# Mutations in an antibody Fv against a Chloroflexota ATP-binding protein

This site asks one binder to satisfy two kinds of chemistry. Its helices present aromatic and aliphatic side chains that favor burial, while the neighboring strands offer backbone groups and acidic side chains that need polar partners. The target is an ATP-binding protein from Chloroflexota, possibly a single domain of it, and the binder is an antibody Fv.

Target sequence: MSVNDRLVIDSRTEEIVRARDWLAEQAIRAKFSRETVGDLKLALTEAVSNVVCHSYDSEPGHQIILSLSVDDEALILTIRDFGRPFDVSLYQPPDLNKLHEGGYGVFLIHSLMDQVDYDTSSGAGATLTLVKRRSKNPSIGQVGEHT

Starting Fv: VH: QVQLQQSGPGLVKPSGTLSLTCAVSGASKRSLYVDSWVRQSPGRGLEWIGGIFFSRSTNYSPSLKSRVTMSVDQPKNQFSLHLTSVTAADTAVYYCARREGKNRYWGQGTLVTVSS VL: DIQLTQSPSSLSVSVGDRVTITCRASQAIRILLAWYQQKPGKAPKLLLYAASRLKSGVPSRFSGSGSGTDFTLTISSLQPEDFATYYCQHSGFQGFFGGGTKVEIK

Backbone model:
Amino acid sequence: MSVNDRLVIDSRTEEIVRARDWLAEQAIRAKFSRETVGDLKLALTEAVSNVVCHSYDSEPGHQIILSLSVDDEALILTIRDFGRPFDVSLYQPPDLNKLHEGGYGVFLIHSLMDQVDYDTSSGAGATLTLVKRRSKNPSIGQVGEHT
Amino acid sequence: QVQLQQSGPGLVKPSGTLSLTCAVSGASKRSLYVDSWVRQSPGRGLEWIGGIFFSRSTNYSPSLKSRVTMSVDQPKNQFSLHLTSVTAADTAVYYCARREGKNRYWGQGTLVTVSS
Amino acid sequence: DIQLTQSPSSLSVSVGDRVTITCRASQAIRILLAWYQQKPGKAPKLLLYAASRLKSGVPSRFSGSGSGTDFTLTISSLQPEDFATYYCQHSGFQGFFGGGTKVEIK
Repeated sequence: MSVNDRLVIDSRTEEIVRARDWLAEQAIRAKFSRETVGDLKLALTEAVSNVVCHSYDSEPGHQIILSLSVDDEALILTIRDFGRPFDVSLYQPPDLNKLHEGGYGVFLIHSLMDQVDYDTSSGAGATLTLVKRRSKNPSIGQVGEHT
Repeated sequence: QVQLQQSGPGLVKPSGTLSLTCAVSGASKRSLYVDSWVRQSPGRGLEWIGGIFFSRSTNYSPSLKSRVTMSVDQPKNQFSLHLTSVTAADTAVYYCARREGKNRYWGQGTLVTVSS
Repeated sequence: DIQLTQSPSSLSVSVGDRVTITCRASQAIRILLAWYQQKPGKAPKLLLYAASRLKSGVPSRFSGSGSGTDFTLTISSLQPEDFATYYCQHSGFQGFFGGGTKVEIK
């Protein structure tokens, strides 16, 4: 099953609900489990929140482009912004004694996705790519396993 | 497939420096990841030594912070552990590890003995 | 610092028993907890990530629950190959382990 779709949202936290609903609908149509859909929604929420709050400094009126590609192997979600790139080379983990509610976001994305890529090479903003692979039938990777 | 291969000496004199290197292969250059060192004393539990993030930021266990340094050789896809002023209490199997997405990759383990 | 307190430290059990192991974080860590199995002489093997997500290839008799500070690993019906030591680990900024739970044959 193949899905390709795109959603453009404004740089406001209110838009996260619309983005989550869009992603959930597409992932359900592509037959991902309720658990995987939940993981994707959580990762999207953290990713878009980071773009709004850090790339655009909570300034509305900017674009966030969400692109979805789904095939038999994986779901690939890209989040494209045109704001100030987060410089991963300068990232400092927060002080745990001063950690606020958003301090775990990158670790949640990292924990729930099969692959996370961040690309600033365009010179105008950044693209975050999230990959979630389909659960493989045990026989695909480990021939001889009895069900 | 990401693979981690450890290297470094298995015997270190007291008060010396323990140095280990972990070579990473099969990883995407743009993937976000956390590289770490973990040790286990004979018959004891796992102990996190520290981590180095895709940002090159380091975080060390507070109990070891004064003696530990981790570093990256990006051209060689390697990261290293240096632990100074070692004692017999630092005798352990040392593992390197990578967290990449939901995946966890481990090196083969290196027994390092601190012997007078 | 995020400390993980794991209990019990050991269990003496029989094949077929239901096993429950707990892990408590010193402060809220959302779902950023992993569970590992380790057999003597081997590197730890990931069982669960994000508190409750089963690693591919791990038998469904293993399950995890919890969020925030309190986490549980359950083995619904212990098998002979499940005698091992189990560890929880924080999957965040720090990576501290719990003290381990040794599951032994009765």

All structures and binding outcomes here are computed, and none is measured experimentally. Numbering is sequential along each chain. Binder residues are labeled heavy-chain or light-chain, and unlabeled residues belong to the target. Each trial modifies the current lead, initially the starting Fv, and mutations are carried forward only where stated.

## Trial 1: heavy-chain S57→A

Heavy-chain S57, in CDR-H2, rests against Q92 and P93. With alanine here, the binder is predicted to bind about as before. Alanine keeps only the P93 contact, suggesting that the serine hydroxyl contributes little.

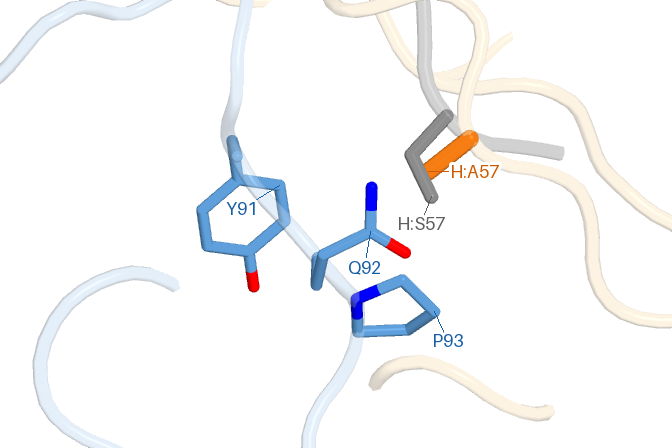
Heavy-chain S57→A beside Y91, Q92 and P93, with the old side chain gray, the new one orange and target residues blue. Here and below, any dashes link polar atoms that lie close in one sampled model; the text follows the consensus of the predictions, so the two can differ.

## Trial 2: heavy-chain S57→T

The same serine, next to Q92 and P93, becomes threonine. The predicted outcome for binding is essentially no change. Threonine trades those contacts for a hydrogen bond to the Y91 backbone, apparently an even exchange. Serine stays.

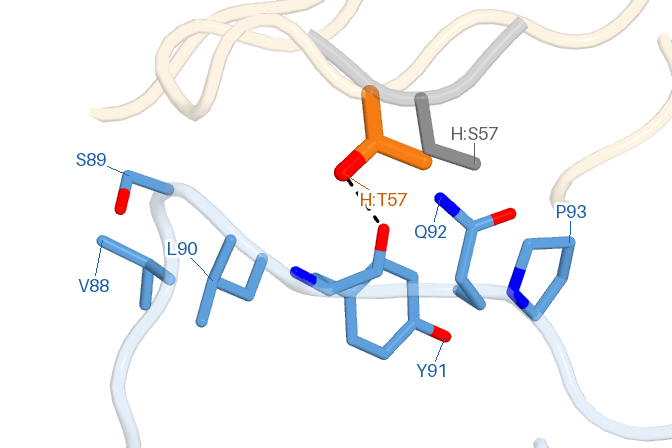
Heavy-chain S57→T near Y91, Q92 and P93.

## Trial 3: heavy-chain K102→N

Heavy-chain K102, in CDR-H3, makes backbone hydrogen bonds with H110 and M113 and a salt bridge with D114, but lies near the like-charged K132. The predicted effect of asparagine on binding is positive, and this variant becomes the current lead.

Asparagine hydrogen-bonds to D114 and the M113 backbone. Heavy-chain N103 gains a hydrogen bond to the D114 backbone, and light-chain Y49 gains one to K132. Relieved repulsion and the added bonds probably outweigh the lost salt bridge.

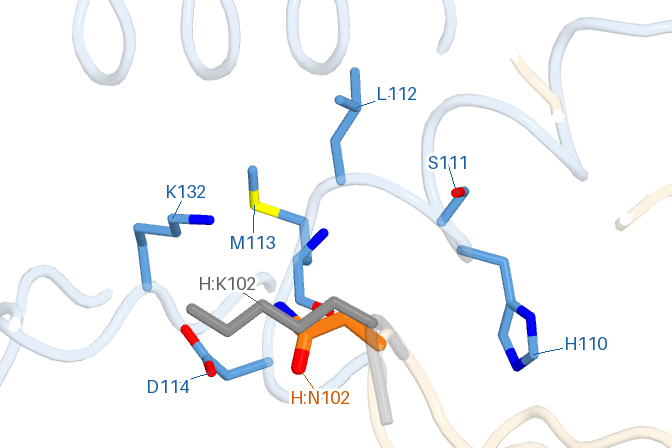
Heavy-chain K102→N among H110, M113, D114 and K132.

## Trial 4: heavy-chain E100→Q and G101→L

In CDR-H3, heavy-chain E100 grazes H110 and D114, while heavy-chain G101 hydrogen-bonds to H110 through its backbone. With both mutations, the binder is expected to bind much as before.

Glutamine finds no stable partner, and leucine lies against H110, Q115 and V116. Heavy-chain R30 loses its bonds to Y118 and D119, which may cancel any gain from the new packing.

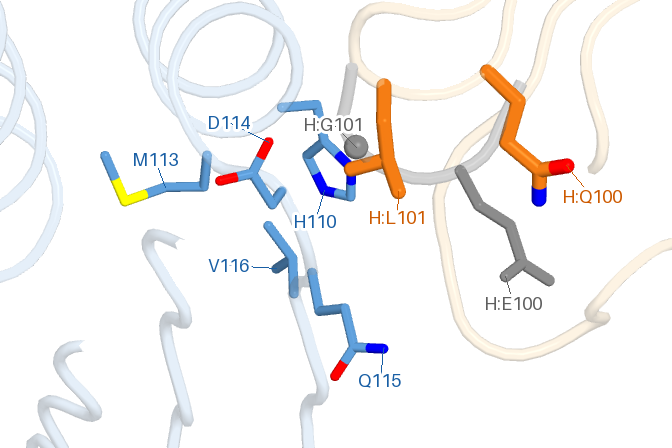
Heavy-chain E100→Q and G101→L near H110, D114, Q115 and V116.

## Trial 5: light-chain S91→F

Light-chain S91, in CDR-L3, only brushes F107 and is changed to phenylalanine. The predicted outcome is a decline in binding.

The ring reaches S111, and contacts rearrange across the interface. Some are gained, but heavy-chain L32, S55 and R99 lose their packing with V116, V88 and H110, respectively. The added bulk may disturb how the heavy chain sits.

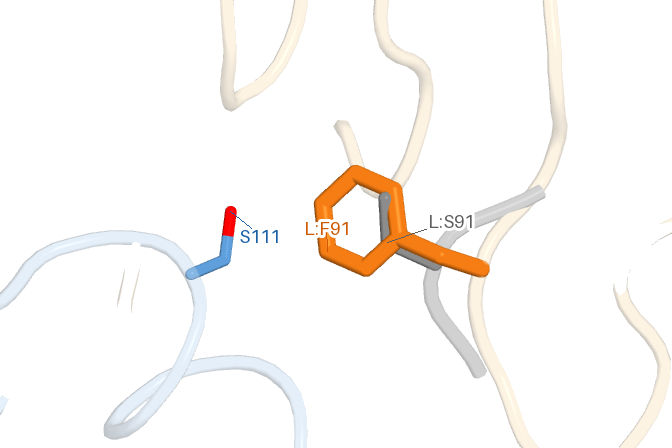
Light-chain S91→F beside S111.

## Trial 6: heavy-chain V34→Y and light-chain Q94→W

Heavy-chain V34, in CDR-H1, has marginal contact with H110, and light-chain Q94, in CDR-L3, leans on L96. The modelled effect of the pair on binding is roughly neutral. Tyrosine makes no lasting target contact and tryptophan still meets L96, so the larger rings seem to add little useful surface.

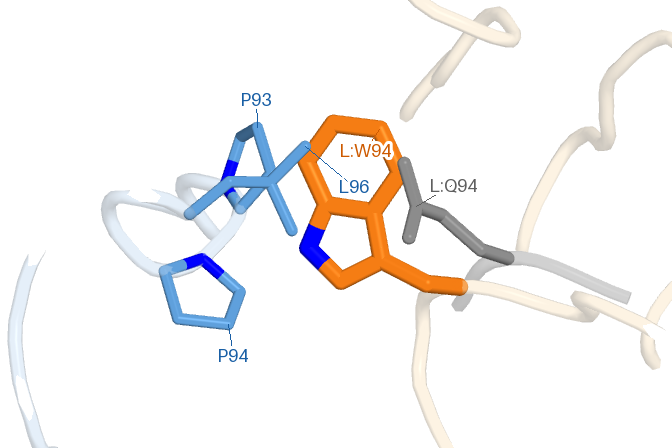
Light-chain Q94→W near P93, P94 and L96.

## Trial 7: heavy-chain S57→R and G101→V

In the current lead, heavy-chain S57 has no persistent partner, and the heavy-chain G101 backbone bonds to H110. With arginine and valine in their places, the binder is predicted to bind far less avidly.

The variant cannot be placed reliably on the target, so its contacts offer no explanation. A β-branched valine could strain CDR-H3, but the arginine may equally be responsible.

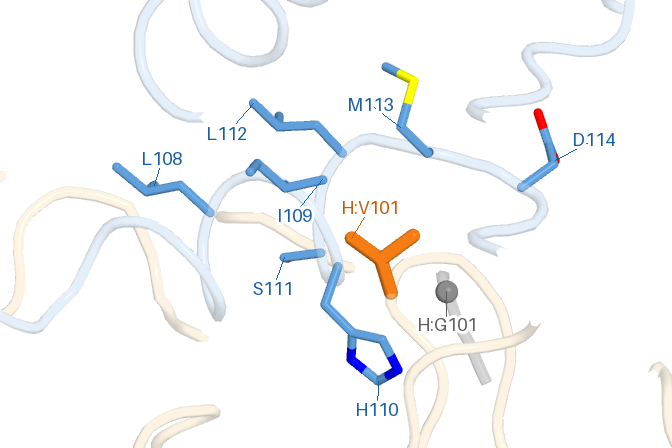
Heavy-chain G101→V near H110, M113 and D114, with the variant laid onto the earlier design's pose.

## Trial 8: heavy-chain S28→R

Heavy-chain S28, in CDR-H1, sits at the fringe of Q115 and D117 and becomes arginine. The predicted outcome is an improvement in binding, and the mutation is carried forward.

Arginine lies along Q115 and forms a salt bridge with D117. Its length and charge probably let it reach an acidic group that serine hardly engages.

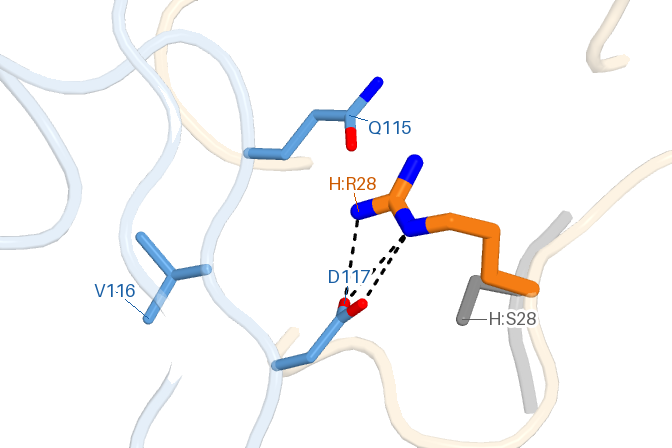
Heavy-chain S28→R beside Q115, V116 and D117.

## Trial 9: heavy-chain G101→N

Heavy-chain G101 now makes only slight contact with H110, M113 and D114. The computed effect of asparagine on binding is negative.

The new side chain presses against D114 and Q115, while heavy-chain N102 loses its hydrogen bonds to the M113 backbone and its packing with D114. The mutation appears to cost its neighbor more than it gains.

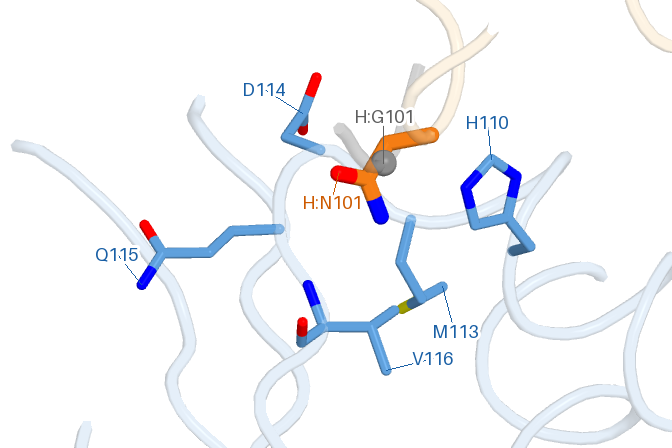
Heavy-chain G101→N near M113, D114 and Q115.

## Trial 10: heavy-chain N59→T

Heavy-chain N59, in CDR-H2, makes no consistent contact with the target. With threonine, the binder is expected to bind about as well. Threonine also finds no partner, which likely explains the indifference.

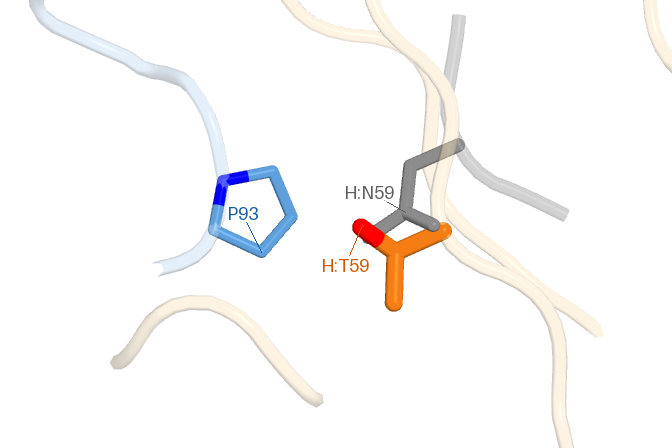
Heavy-chain N59→T with P93 nearby.

## Trial 11: heavy-chain R99→D

Heavy-chain R99, in CDR-H3, just grazes F107 and is replaced by aspartate. The predicted outcome is a steep decline in binding.

Aspartate has no stable target contact, and the Fv shifts. Heavy-chain R28 loses its salt bridge with D117, and heavy-chain R30 loses its hold on Y118 and D119. Negative charge here may unsettle the loop or oppose the acidic strands, although no direct contact demonstrates either.

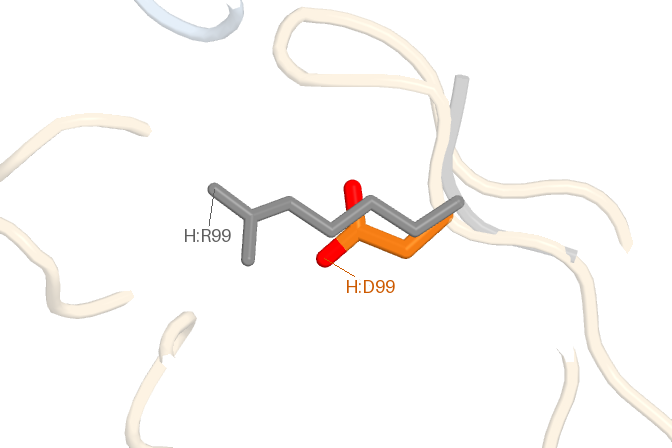
Heavy-chain R99→D, with the old binder laid onto the new pose and no target residue close enough to draw.

## Trial 12: heavy-chain L32→I and light-chain R53→I

Heavy-chain L32, in CDR-H1, nestles against H110, V116 and Y118, and its backbone bonds to H110 and V116. Light-chain R53, in CDR-L2, contacts E35 and forms a salt bridge with D39. The predicted effect of the two isoleucines on binding is strongly negative.

No dependable binding geometry emerges. Branching near the hydrogen-bonded backbone and removal of the salt bridge are both plausible causes, and this trial cannot separate them.

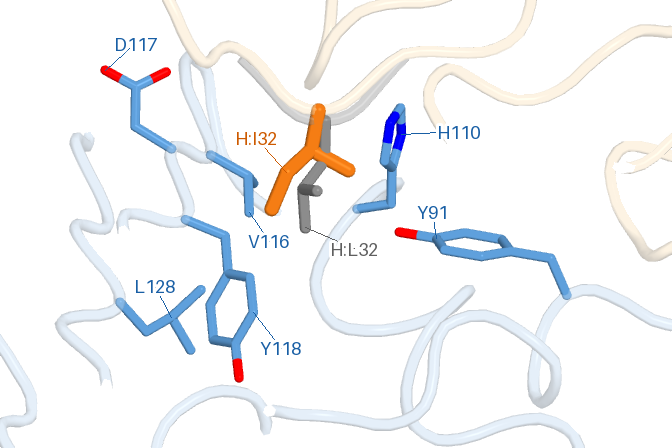
Heavy-chain L32→I near H110, V116 and Y118, with the variant laid onto the earlier design's pose.

## Trial 13: light-chain L54→K

Light-chain L54, in CDR-L2, has no regular target partner. With lysine, predicted binding stays about the same. The lysine is also unengaged, so its charge presumably has little to act on.

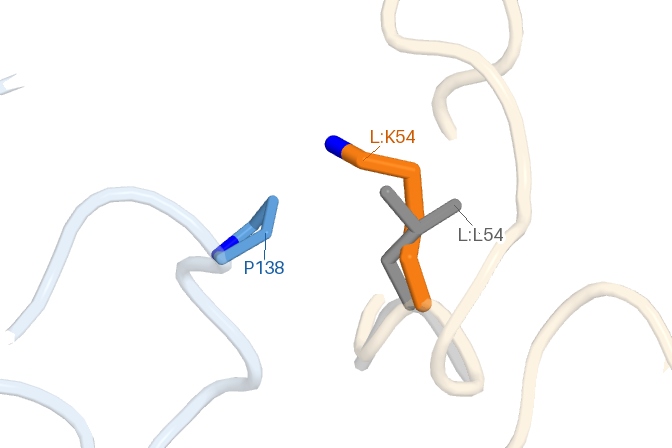
Light-chain L54→K with P138 nearby.

## Trial 14: heavy-chain R30→Y and R99→Q

Heavy-chain R30, in CDR-H1, lies against D117, forms a salt bridge with D119, and hydrogen-bonds to S121 and the Y118 backbone. Heavy-chain R99 only skims F107. The predicted outcome of mutating both is improved binding, and the pair enters the current lead.

Tyrosine gives up the salt bridge but preserves the bonds to Y118 and S121, resting against D119 and S121. Glutamine meets H110 and hydrogen-bonds to it. Either residue could supply the gain, since neither mutation is tested alone.

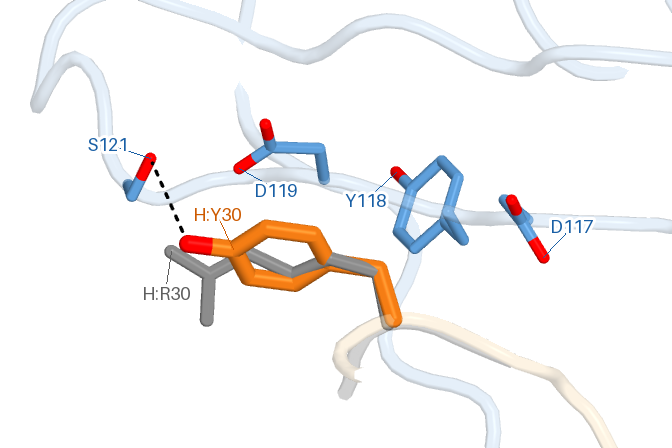
Heavy-chain R30→Y beside D117, Y118, D119 and S121.

## Trial 15: heavy-chain G101→D

The heavy-chain G101 backbone hydrogen-bonds to H110 in the current lead. The computed effect of aspartate on binding is strongly negative.

Aspartate contacts D114 and Q115 and bonds to the V116 backbone. Meanwhile heavy-chain Q99 loses its bond to H110, and heavy-chain N102 and N103 lose contacts with D114. As with asparagine, the side chain seems to disrupt its neighbors, and repulsion from D114 may deepen the penalty.

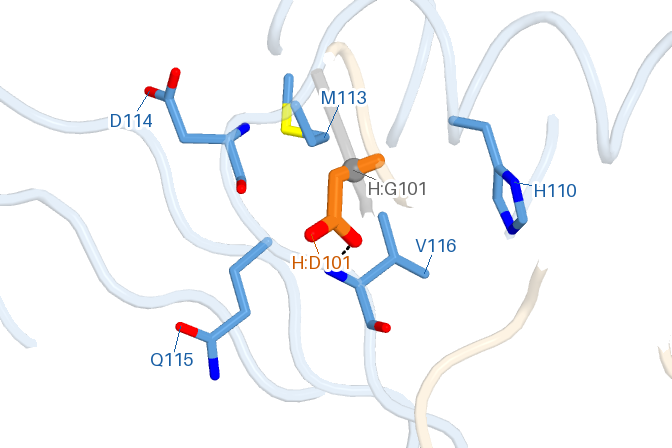
Heavy-chain G101→D near H110, D114, Q115 and V116.

## Trial 16: light-chain I31→L

Light-chain I31, in CDR-L1, sits against L108. With leucine, the binder is predicted to bind much as before. Leucine retains L108 and also reaches L112, suggesting that either isomer suits this hydrophobic patch. Isoleucine stays.

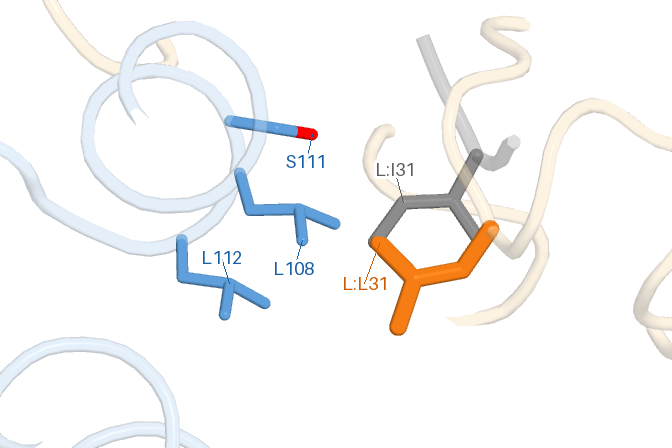
Light-chain I31→L beside L108, S111 and L112.

## The final design

The best design comes from trial 14 and carries heavy-chain S28→R, R30→Y, R99→Q and K102→N, with the light chain unchanged. It is predicted to bind far better than the starting Fv, through a confidently modelled interface.

Final Fv: VH: QVQLQQSGPGLVKPSGTLSLTCAVSGARKYSLYVDSWVRQSPGRGLEWIGGIFFSRSTNYSPSLKSRVTMSVDQPKNQFSLHLTSVTAADTAVYYCARQEGNNRYWGQGTLVTVSS VL: DIQLTQSPSSLSVSVGDRVTITCRASQAIRILLAWYQQKPGKAPKLLLYAASRLKSGVPSRFSGSGSGTDFTLTISSLQPEDFATYYCQHSGFQGFFGGGTKVEIK

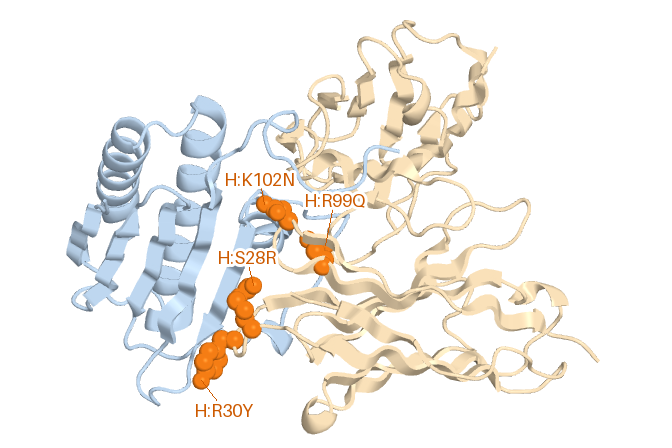
The final complex, with the target pale blue, the binder pale orange and side chains that differ from the start as orange spheres.

## What the target asks of a binder

Along the strands, the predictions favor backbone pairing with V116 and Y118, supplied by heavy-chain L32 and Y30, and a long cationic side chain facing D117, as in heavy-chain R28. Near D114 and K132, neutral heavy-chain N102 is preferred to lysine. Heavy-chain Q99 offers H110 a polar partner, although its benefit is seen only together with heavy-chain Y30.

On the helices, the modelled interface covers Y104, F107 and L108 with aromatic and aliphatic residues, chiefly heavy-chain F53 and F54 and light-chain I31, L32 and F93. Light-chain R53 pairs with D39. Most of these contacts are not tested individually.

The predictions disfavor aspartate at heavy-chain position 99, phenylalanine at light-chain position 91, and the combined replacement of heavy-chain L32 and light-chain R53 with isoleucine. Glycine is the safest choice at heavy-chain position 101, where asparagine and especially aspartate lower predicted binding and leucine, tested with a second mutation, only breaks even. Modest changes at heavy-chain positions 57 and 59, and lysine at light-chain position 54, are predicted to offer little.